# Exploring antibody swaps against a Hydrocarboniphaga effusa peptidase-domain protein

The target was the peptidase S24/S26A/S26B/S26C domain-containing protein from Hydrocarboniphaga effusa.

Target sequence: MDDVGISAIDIDRQLVRFPSRTFVAQIEGESMIEAGLLDKDFVVAERESHCRHGDIVVALVDGSVTVKYLRDENGEVFLRPANKAHTDIRPKRELQILGLVVGSFRKMV

Starting antibody Fv, with heavy and light chains each numbered sequentially: VH: QVQLQESGPGLVKPSQTLSLSCTVSGGSIDFDDYFWSWIRQYPGKGLEWIGYIRNSESPNYNPSLKSRITISQHTSENQFSLKLNSVTVADTAVYYCARIVRLGVQSAYLDIWGQGTMVTVSS VL: QSVLTQPPSASGSPGQSVTISCTGTSSDVGFNGYVSWYQHHPGKAPKLIISENSKRPSGVPDRFSGSKSGNTASLTVSGLQAEDEAEYYCSSNTYRLRVVFGGGTKLTVL

Backbone model:
Amino acid sequence: MDDVGISAIDIDRQLVRFPSRTFVAQIEGESMIEAGLLDKDFVVAERESHCRHGDIVVALVDGSVTVKYLRDENGEVFLRPANKAHTDIRPKRELQILGLVVGSFRKMV
Amino acid sequence: QVQLQESGPGLVKPSQTLSLSCTVSGGSIDFDDYFWSWIRQYPGKGLEWIGYIRNSESPNYNPSLKSRITISQHTSENQFSLKLNSVTVADTAVYYCARIVRLGVQSAYLDIWGQGTMVTVSS
Amino acid sequence: QSVLTQPPSASGSPGQSVTISCTGTSSDVGFNGYVSWYQHHPGKAPKLIISENSKRPSGVPDRFSGSKSGNTASLTVSGLQAEDEAEYYCSSNTYRLRVVFGGGTKLTVL
């Protein structure tokens, strides 16, 4: 019998810092696999957060919602997948950052 | 403690270039934490953002003015400047410099403004 | 044309509260936007009075408050005083780091 971790962990307290401005989104596809975010994983995101270069964000770009790295290179703002088989997304019409990804979880069953 | 002061001519003739400087005191312009911006206000109207610059990076300009403006940083003089080419009477305005605090790609505000300088474009 | 919509004027009597609205879109005010508010007395430098939707810089009286709901930000001035008579501008940013202002609201203290 393995007895690892004897205290209860409240997932809400571990992942949710600001309940009134936190939401959950589900990953679809493989664009973030090199960041450890797999298809069907959930991300925990915060609204009204100061998002910077290198953050993982939930964004609306040209009509599609996606989870990507945020890049800000010399004033050019774009999205980068964590998957070498995918290419950077440079917005053509609009980019709206919906939230800062602060955590994730995966259901195994 | 940090203060901004605009300087330059108050009267400019049409077709000439308007040149303004903003002197930063009580702090250094050479830190990467801030953007340095120009804003103007037409008589009896609202504010119009002109553009900004950060430490040796390419400036970012209001698209409506981009073809006529140059913003430059002069680090050794702790100043930044605005040049507006081919002015007309429509460029008559109060010109402000201001410091932008940027906390992220969508989170910025102008925490310190200069007193403003009136520029009249007239023959 | 200002990107953000403010009423052109507002008024109140001393001691009352006045709320000034600033309406934009989901790409500047909305879901993850940050609105700032500036007080401008003619002949003086504009003064930052609210940043980050609701934060008050040091030295700004607590009768000034900011909030945001959906695509609309609000500045509330409570306990209205004669010195609050000024122009008030909201501001936000687009993702391309463009600064956008509202058209301004002239607040009159009756």
């Amino acid at each position: 019998m393995d007895d690892v971790g004897i205290s209860a962990i409240d997932i809400d307290r571990q992942l949710v810092r600001f309940p009134s401005r936190t939401f959950v989104a589900q990953i679809e596809g493989e664009s973030m696999i090199e960041a450890g975010l797999l298809d069907k994983d959930f991300v925990v995101a915060e609204r009204e957060s100061h998002c910077r270069h290198g953050d993982i964000v939930v964004a609306l770009v040209d009509g599609s919602v996606t989870v990507k790295y945020l890049r800000d290179e010399n004033g050019e703002v774009f999205l980068r997948p964590a998957n070498k088989a995918h290419t950077d997304i440079r917005p053509k019409r609009e980019l709206q950052i919906l939230g800062l990804v602060v955590g994730s979880f995966r259901k195994m069953v | 403690q940090v203060q901004l002061q605009e300087s330059g001519p108050g009267l400019v003739k049409p077709s000439q270039t308007l040149s303004l400087s903003c002197t930063v005191s009580g702090g250094s312009i050479d830190f990467d934490d801030y953007f340095w911006s120009w804003i103007r206000q037409y008589p009896g109207k609202g504010l119009e953002w002109i553009g900004y610059i950060r430490n040796s990076e390419s400036p970012n300009y209001n698209p409506s003015l981009k073809s006529r403006i140059t913003i430059s940083q002069h680090t050794s003089e702790n100043q930044f400047s605005l040049k507006l080419n081919s002015v007309t009477v429509a460029d008559t305005a109060v010109y402000y410099c201001a410091r932008i605090v940027r906390l992220g790609v969508q989170s910025a505000y102008l925490d310190i403004w200069g007193q403003g300088t009136m520029v009249t474009v007239s023959s | 044309q200002s990107v953000l919509t403010q009423p052109p004027s507002a008024s109140g009597s001393p001691g009352q509260s006045v709320t000034i609205s600033c309406t934009g879109t989901s790409s500047d005010v909305g879901f993850n936007g940050y609105v700032s508010w500036y007080q401008h007395h003619p002949g003086k430098a504009p003064k930052l009075i609210i940043s980050e939707n609701s934060k008050r810089p040091s030295g700004v009286p607590d009768r000034f408050s900011g909030s945001k709901s959906g695509n609309t930000a609000s500045l509330t001035v409570s306990g209205l005083q004669a010195e609050d008579e000024a122009e008030y501008y909201c501001s936000s940013n687009t993702y391309r780091l463009r600064v956008v202002f509202g058209g301004g609201t002239k607040l009159t203290v009756l």

All structures and outcomes described here were predicted by computation, and none was measured in an experiment.

## Design 1: light S27G

Light S27G was predicted to be neutral for binding. This CDR-L1 serine only grazed target E94 and Q96, and glycine still brushed Q96, so removing the side chain apparently cost little.

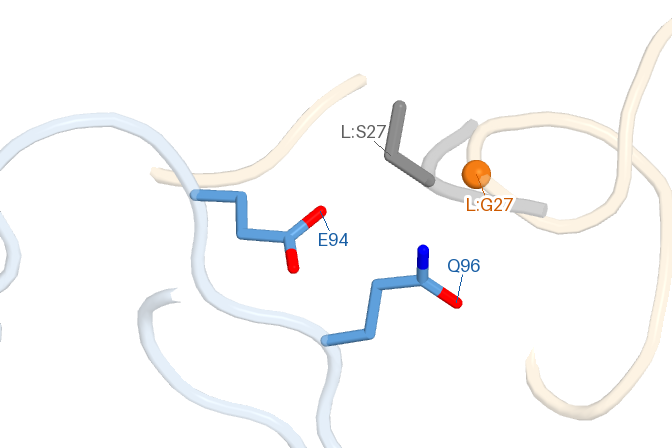
Light S27G beside target E94 and Q96, with the old side chain in gray, the new in orange and target residues in blue. Dashes in these pictures mark polar contacts in a single prediction; the text follows the consensus of the predictions, so the two can differ.

## Design 2: heavy E57G

Heavy E57G was modelled as affinity-preserving. The CDR-H2 glutamate had only a marginal contact with target N74, and glycine had no consistent partner. The negative charge seemed dispensable.

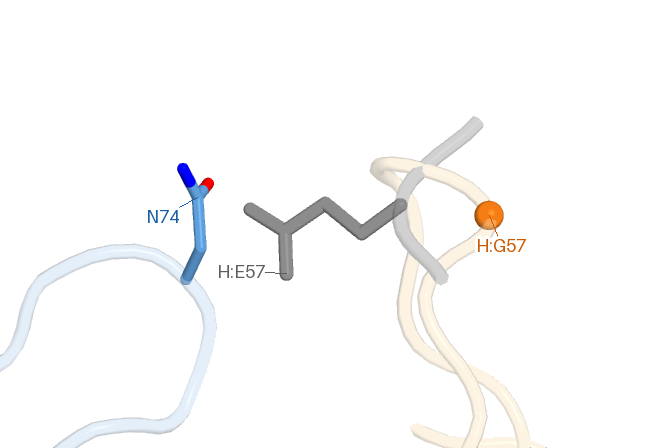
Heavy E57G near target N74.

## Design 3: light S26D

With light S26D, predicted recognition of the target roughly equalled that of the current lead, still the starting antibody. The CDR-L1 serine had hydrogen-bonded to target Q96 through both backbone and side chain, whereas aspartate hardly reached it. Those bonds therefore appeared to contribute little.

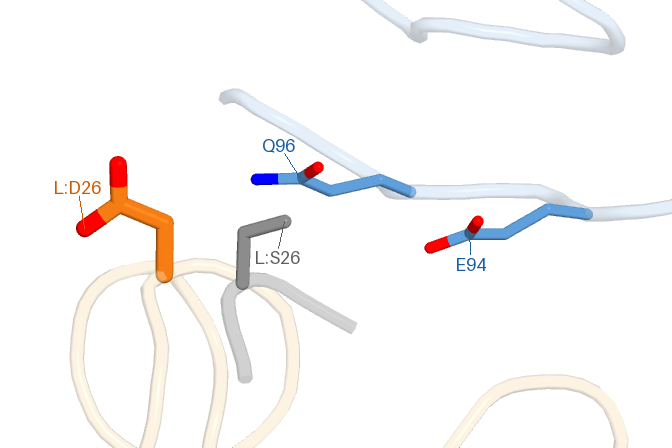
Light S26D beside target E94 and Q96.

## Design 4: heavy L103V

With heavy L103V, computed affinity fell. The CDR-H3 leucine had rested against target H50 while its backbone hydrogen-bonded to target R52. The valine design could not be placed reliably, leaving no new contacts to inspect. Valine branches right next to the backbone, which may have disfavored the loop shape needed here.

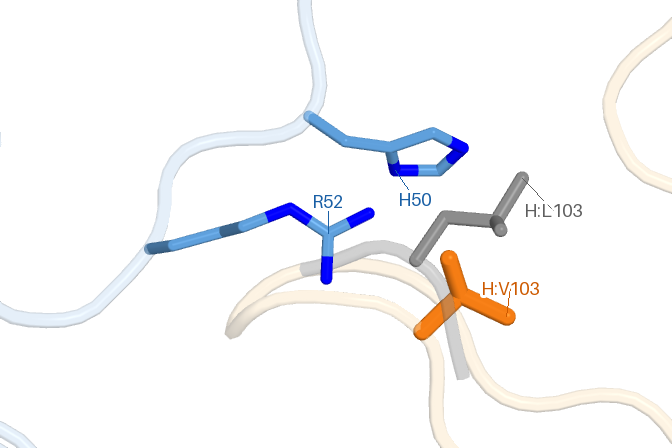
Heavy L103V with target H50 and R52.

## Design 5: light Y95F

The light Y95F design was expected to bind about as well as the current lead. Either aromatic ring in CDR-L3 lay against target P91, E94 and L95, suggesting that the hydroxyl was unnecessary. Elsewhere, target S49 lost a backbone hydrogen bond from light N32 and packing from light Y34.

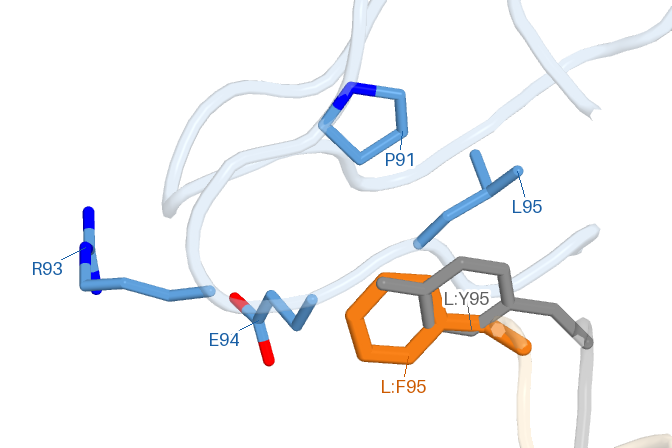
Light Y95F beside target P91, R93, E94 and L95.

## Design 6: heavy S107N

Given heavy S107N, predicted binding was greatly diminished. The CDR-H3 serine had both packed against and hydrogen-bonded to target H50, while asparagine yielded no dependable bound structure. Both residues are polar, so the larger amide may simply have lacked room.

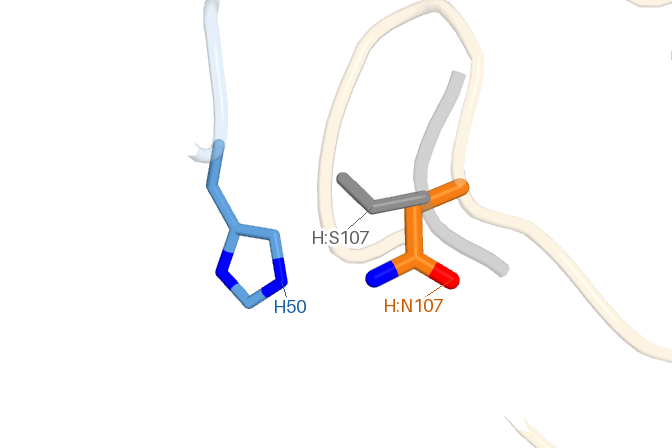
Heavy S107N next to target H50.

## Design 7: heavy G104L

The computed effect of heavy G104L was unfavorable for binding. This CDR-H3 glycine had only skimmed target C51 and R52, and the position of the leucine design on the target was uncertain. A residue with little contact can still matter: a bulky replacement may have crowded the target or distorted the loop.

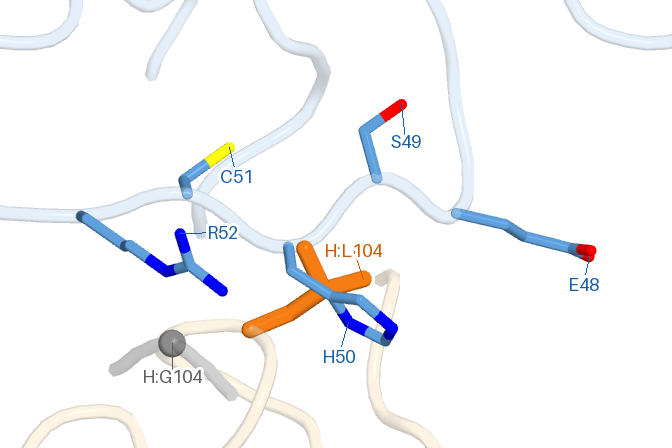
Heavy G104L laid onto the earlier design's pose, with target E48 through R52.

## Design 8: light S27F

Light S27F was predicted to preserve affinity. Where serine had made glancing contacts, phenylalanine packed against target E94, L95 and Q96, and light Y95 also reached target V77. The extra contact brought no clear benefit, so this position tolerated both glycine and a large ring.

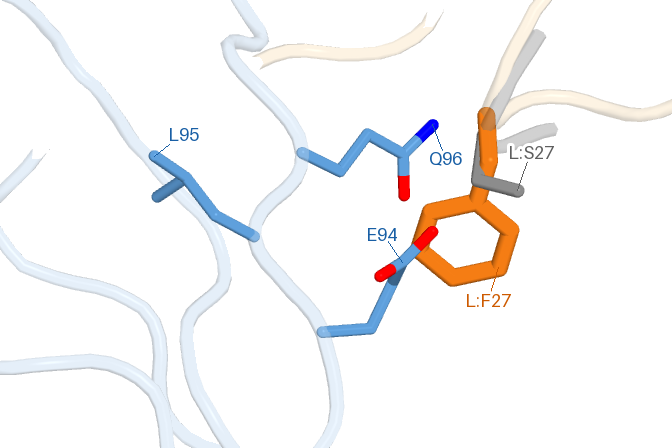
Light S27F beside target E94, L95 and Q96.

## Design 9: heavy S107Q

In the heavy S107Q design, modelled recognition was poorer than in the current lead. Serine's packing and hydrogen bond with target H50 gave way to a complex too uncertain to interpret. Both amides tried here fared badly, suggesting a preference for a small residue, although size alone did not explain why the longer glutamine did less harm.

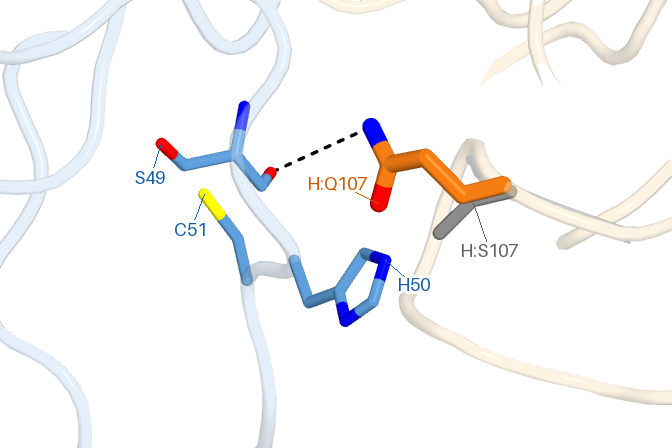
Heavy S107Q with target S49, H50 and C51.

## Design 10: heavy L103P

With heavy L103P, predicted affinity rose, and this design became the current lead. Proline kept leucine's packing against target H50 and its backbone hydrogen bond to target R52. Its ring restricts the backbone and may have held CDR-H3 in a suitable shape, as valine could not.

Elsewhere, the backbone of heavy S58 gained a hydrogen bond to target N74, and light N32 gained one to the backbone of target L98 while losing its packing against target E48. Heavy S107 lost both interactions with target H50, hinting that its small size mattered more than its hydrogen bond.

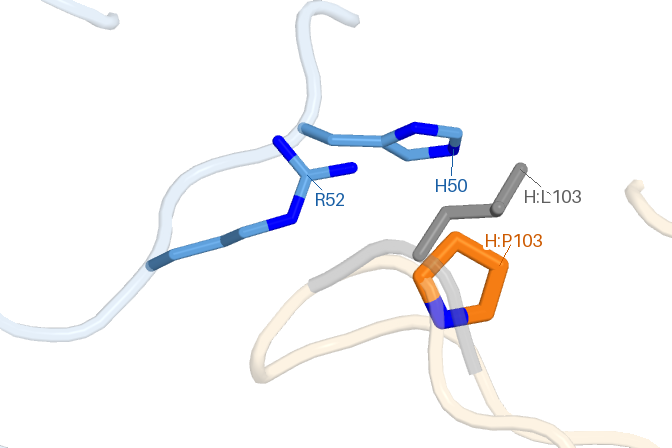
Heavy L103P with target H50 and R52.

## Design 11: light F31N/N32I

The light F31N/N32I design was predicted to bind about as well as the current lead, and was not kept. In CDR-L1, F31 had packed against target R47 and L98, and N32 had hydrogen-bonded to the backbone of target I97 and L98. Both replacements leaned on target Q96 instead.

Meanwhile, heavy Q106 moved its hydrogen bonding from the backbone of target I97 to that of S49 and C51, light L97 met target G75, and light Y95 left target E94. Gains may have offset losses, but neither swap was tested alone.

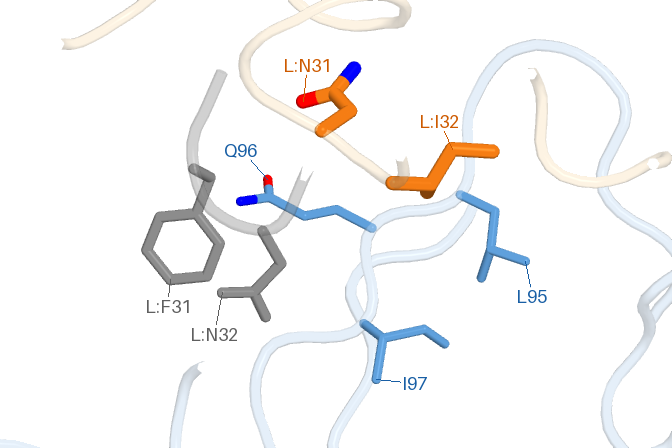
Light F31N/N32I near target L95, Q96 and I97, with the old binder laid onto the new pose.

## Design 12: light R96Q

Given light R96Q, expected binding was essentially unaltered, and the current lead stood. The CDR-L3 arginine had just brushed target G75, whereas glutamine packed against target V77 and hydrogen-bonded to its backbone. Heavy Q106 again traded target I97 for S49 and C51, and light Y95 lost its packing against target P91. The new hydrogen bond thus came within a wider exchange that brought no net gain.

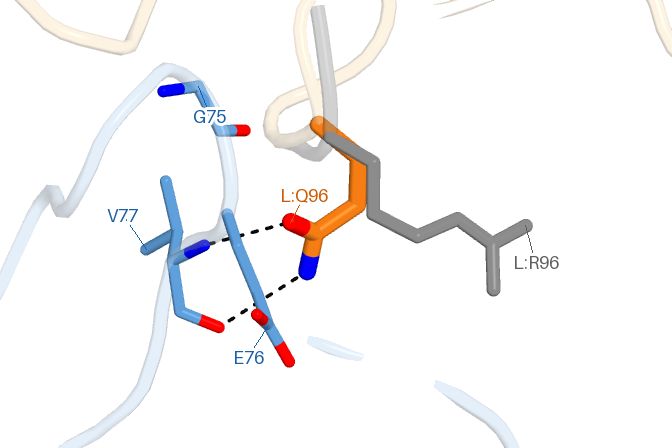
Light R96Q beside target G75, E76 and V77.

## Design 13: heavy F31D

Heavy F31D was computed to be neutral for binding. Neither residue at this CDR-H1 position made lasting contact with the target, which probably explained why replacing an aromatic ring with a charge mattered so little.

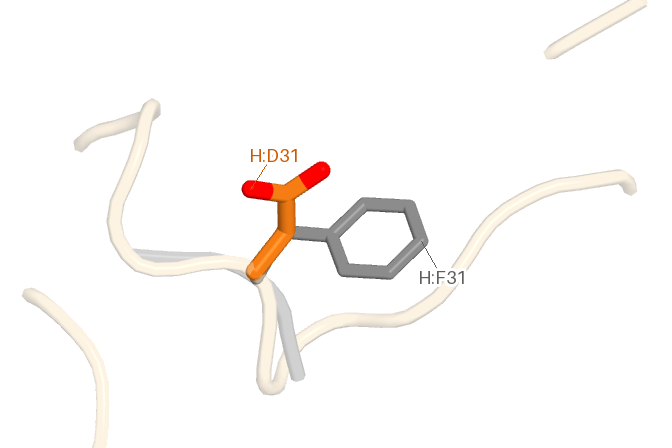
Heavy F31D, with no target residue close enough to draw.

## Design 14: light Y34F

Light Y34F was modelled as affinity-enhancing and joined heavy L103P in the current lead. The CDR-L1 tyrosine had hydrogen-bonded to the backbone of target E48 and packed against target H50. Phenylalanine gave up that bond and packed against both residues.

Nearby, light F31 gained packing against target F23 and a hydrogen bond from its own backbone to target R47, which light N32 now also touched. Removing the hydroxyl may have let the loop settle more snugly. The improvement came despite losing the salt bridge from heavy R102 to target D72 and the hydrogen bonds from heavy S58 to target N74 and light N32 to target L98.

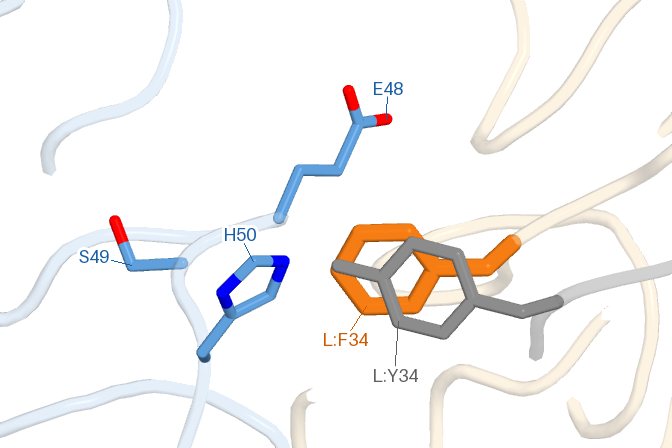
Light Y34F beside target E48, S49 and H50.

## Design 15: light N93I

In the light N93I design, predicted recognition was on a par with the current lead, which was retained. Neither residue at this CDR-L3 position steadily engaged the target. Indirectly, heavy R102 regained its salt bridge, and light Y95 and R96 hydrogen-bonded to the backbone of target R93 and K92, respectively. These gains were perhaps balanced by lost interactions between light F31 and target R47, light N53 and target E48, and light Y95 and target V77.

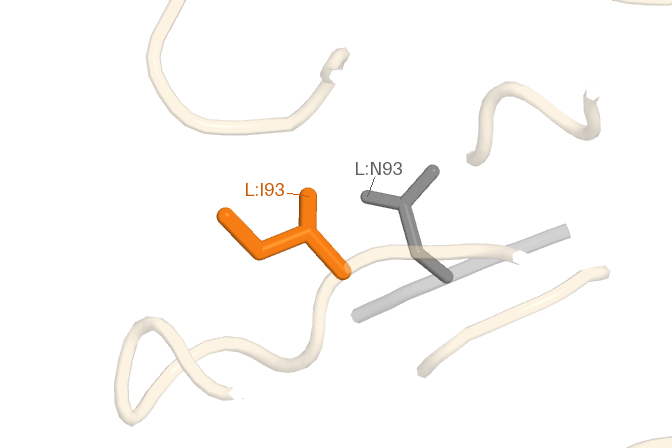
Light N93I, with no target residue near enough to show.

## Design 16: heavy G104S/Q106N

With heavy G104S/Q106N, computed affinity rose, and both CDR-H3 swaps were kept. Glycine had only grazed target H50, C51 and R52, while serine packed against H50 and C51, plausibly fitting where leucine had been too large. Glutamine had lain against target Q96 and I97, hydrogen-bonding to the latter's backbone. The shorter asparagine instead bonded to the backbone of target S49 and C51 and packed against C51. An amide can both donate and accept hydrogen bonds, which suits exposed loop backbone.

Heavy V105 also gained packing against target V77 and I97, as did light F34 against target S49. Because the swaps came together, neither could be credited alone.

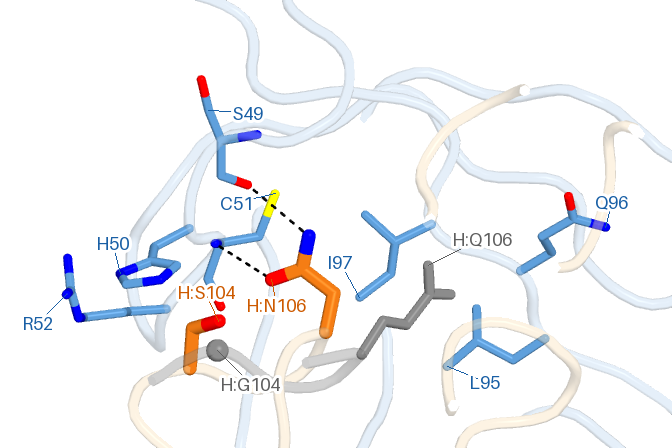
Heavy G104S/Q106N with target S49 through R52 and L95 through I97.

## The final design and what this target wants

The best design combined heavy L103P/G104S/Q106N with light Y34F and was predicted to bind far better than the starting antibody, with a confidently modelled interface.

Final sequence: VH: QVQLQESGPGLVKPSQTLSLSCTVSGGSIDFDDYFWSWIRQYPGKGLEWIGYIRNSESPNYNPSLKSRITISQHTSENQFSLKLNSVTVADTAVYYCARIVRPSVNSAYLDIWGQGTMVTVSS VL: QSVLTQPPSASGSPGQSVTISCTGTSSDVGFNGFVSWYQHHPGKAPKLIISENSKRPSGVPDRFSGSKSGNTASLTVSGLQAEDEAEYYCSSNTYRLRVVFGGGTKLTVL

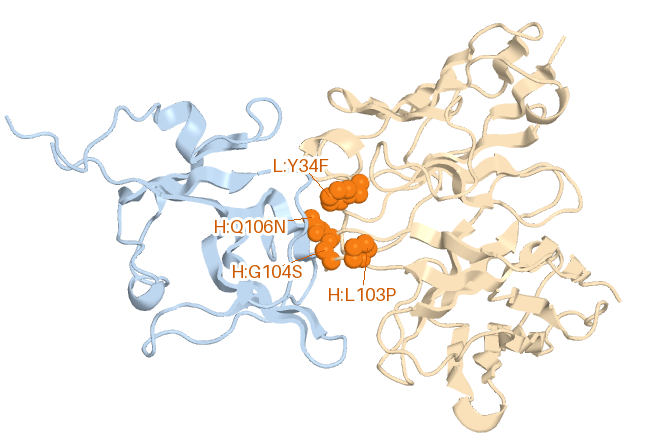
The whole final complex, with the target pale blue, the binder pale orange and side chains that differ from the start as orange spheres.

The predictions favored a compact CDR-H3 against target S49 through R52: proline at heavy 103, and serine at heavy 104 paired with asparagine at heavy 106. Heavy V105, never varied, made a backbone-to-backbone hydrogen bond with target C51 and set its nonpolar side chain against target L70, D72, V77 and I97.

On the light chain, they favored phenylalanine at 34, against target E48, S49 and H50. Light F31 and N32 covered the patch around target R47 and L98, though they could be replaced together. Polar support, never tested by a swap, came from light E52 bonding to target H50, and light N53 and K68 pairing with target E48.

The predictions disfavored valine at heavy 103, bulky leucine at heavy 104 and either amide in place of the small heavy S107. Adding contacts at light 27 or 96 earned no clear reward.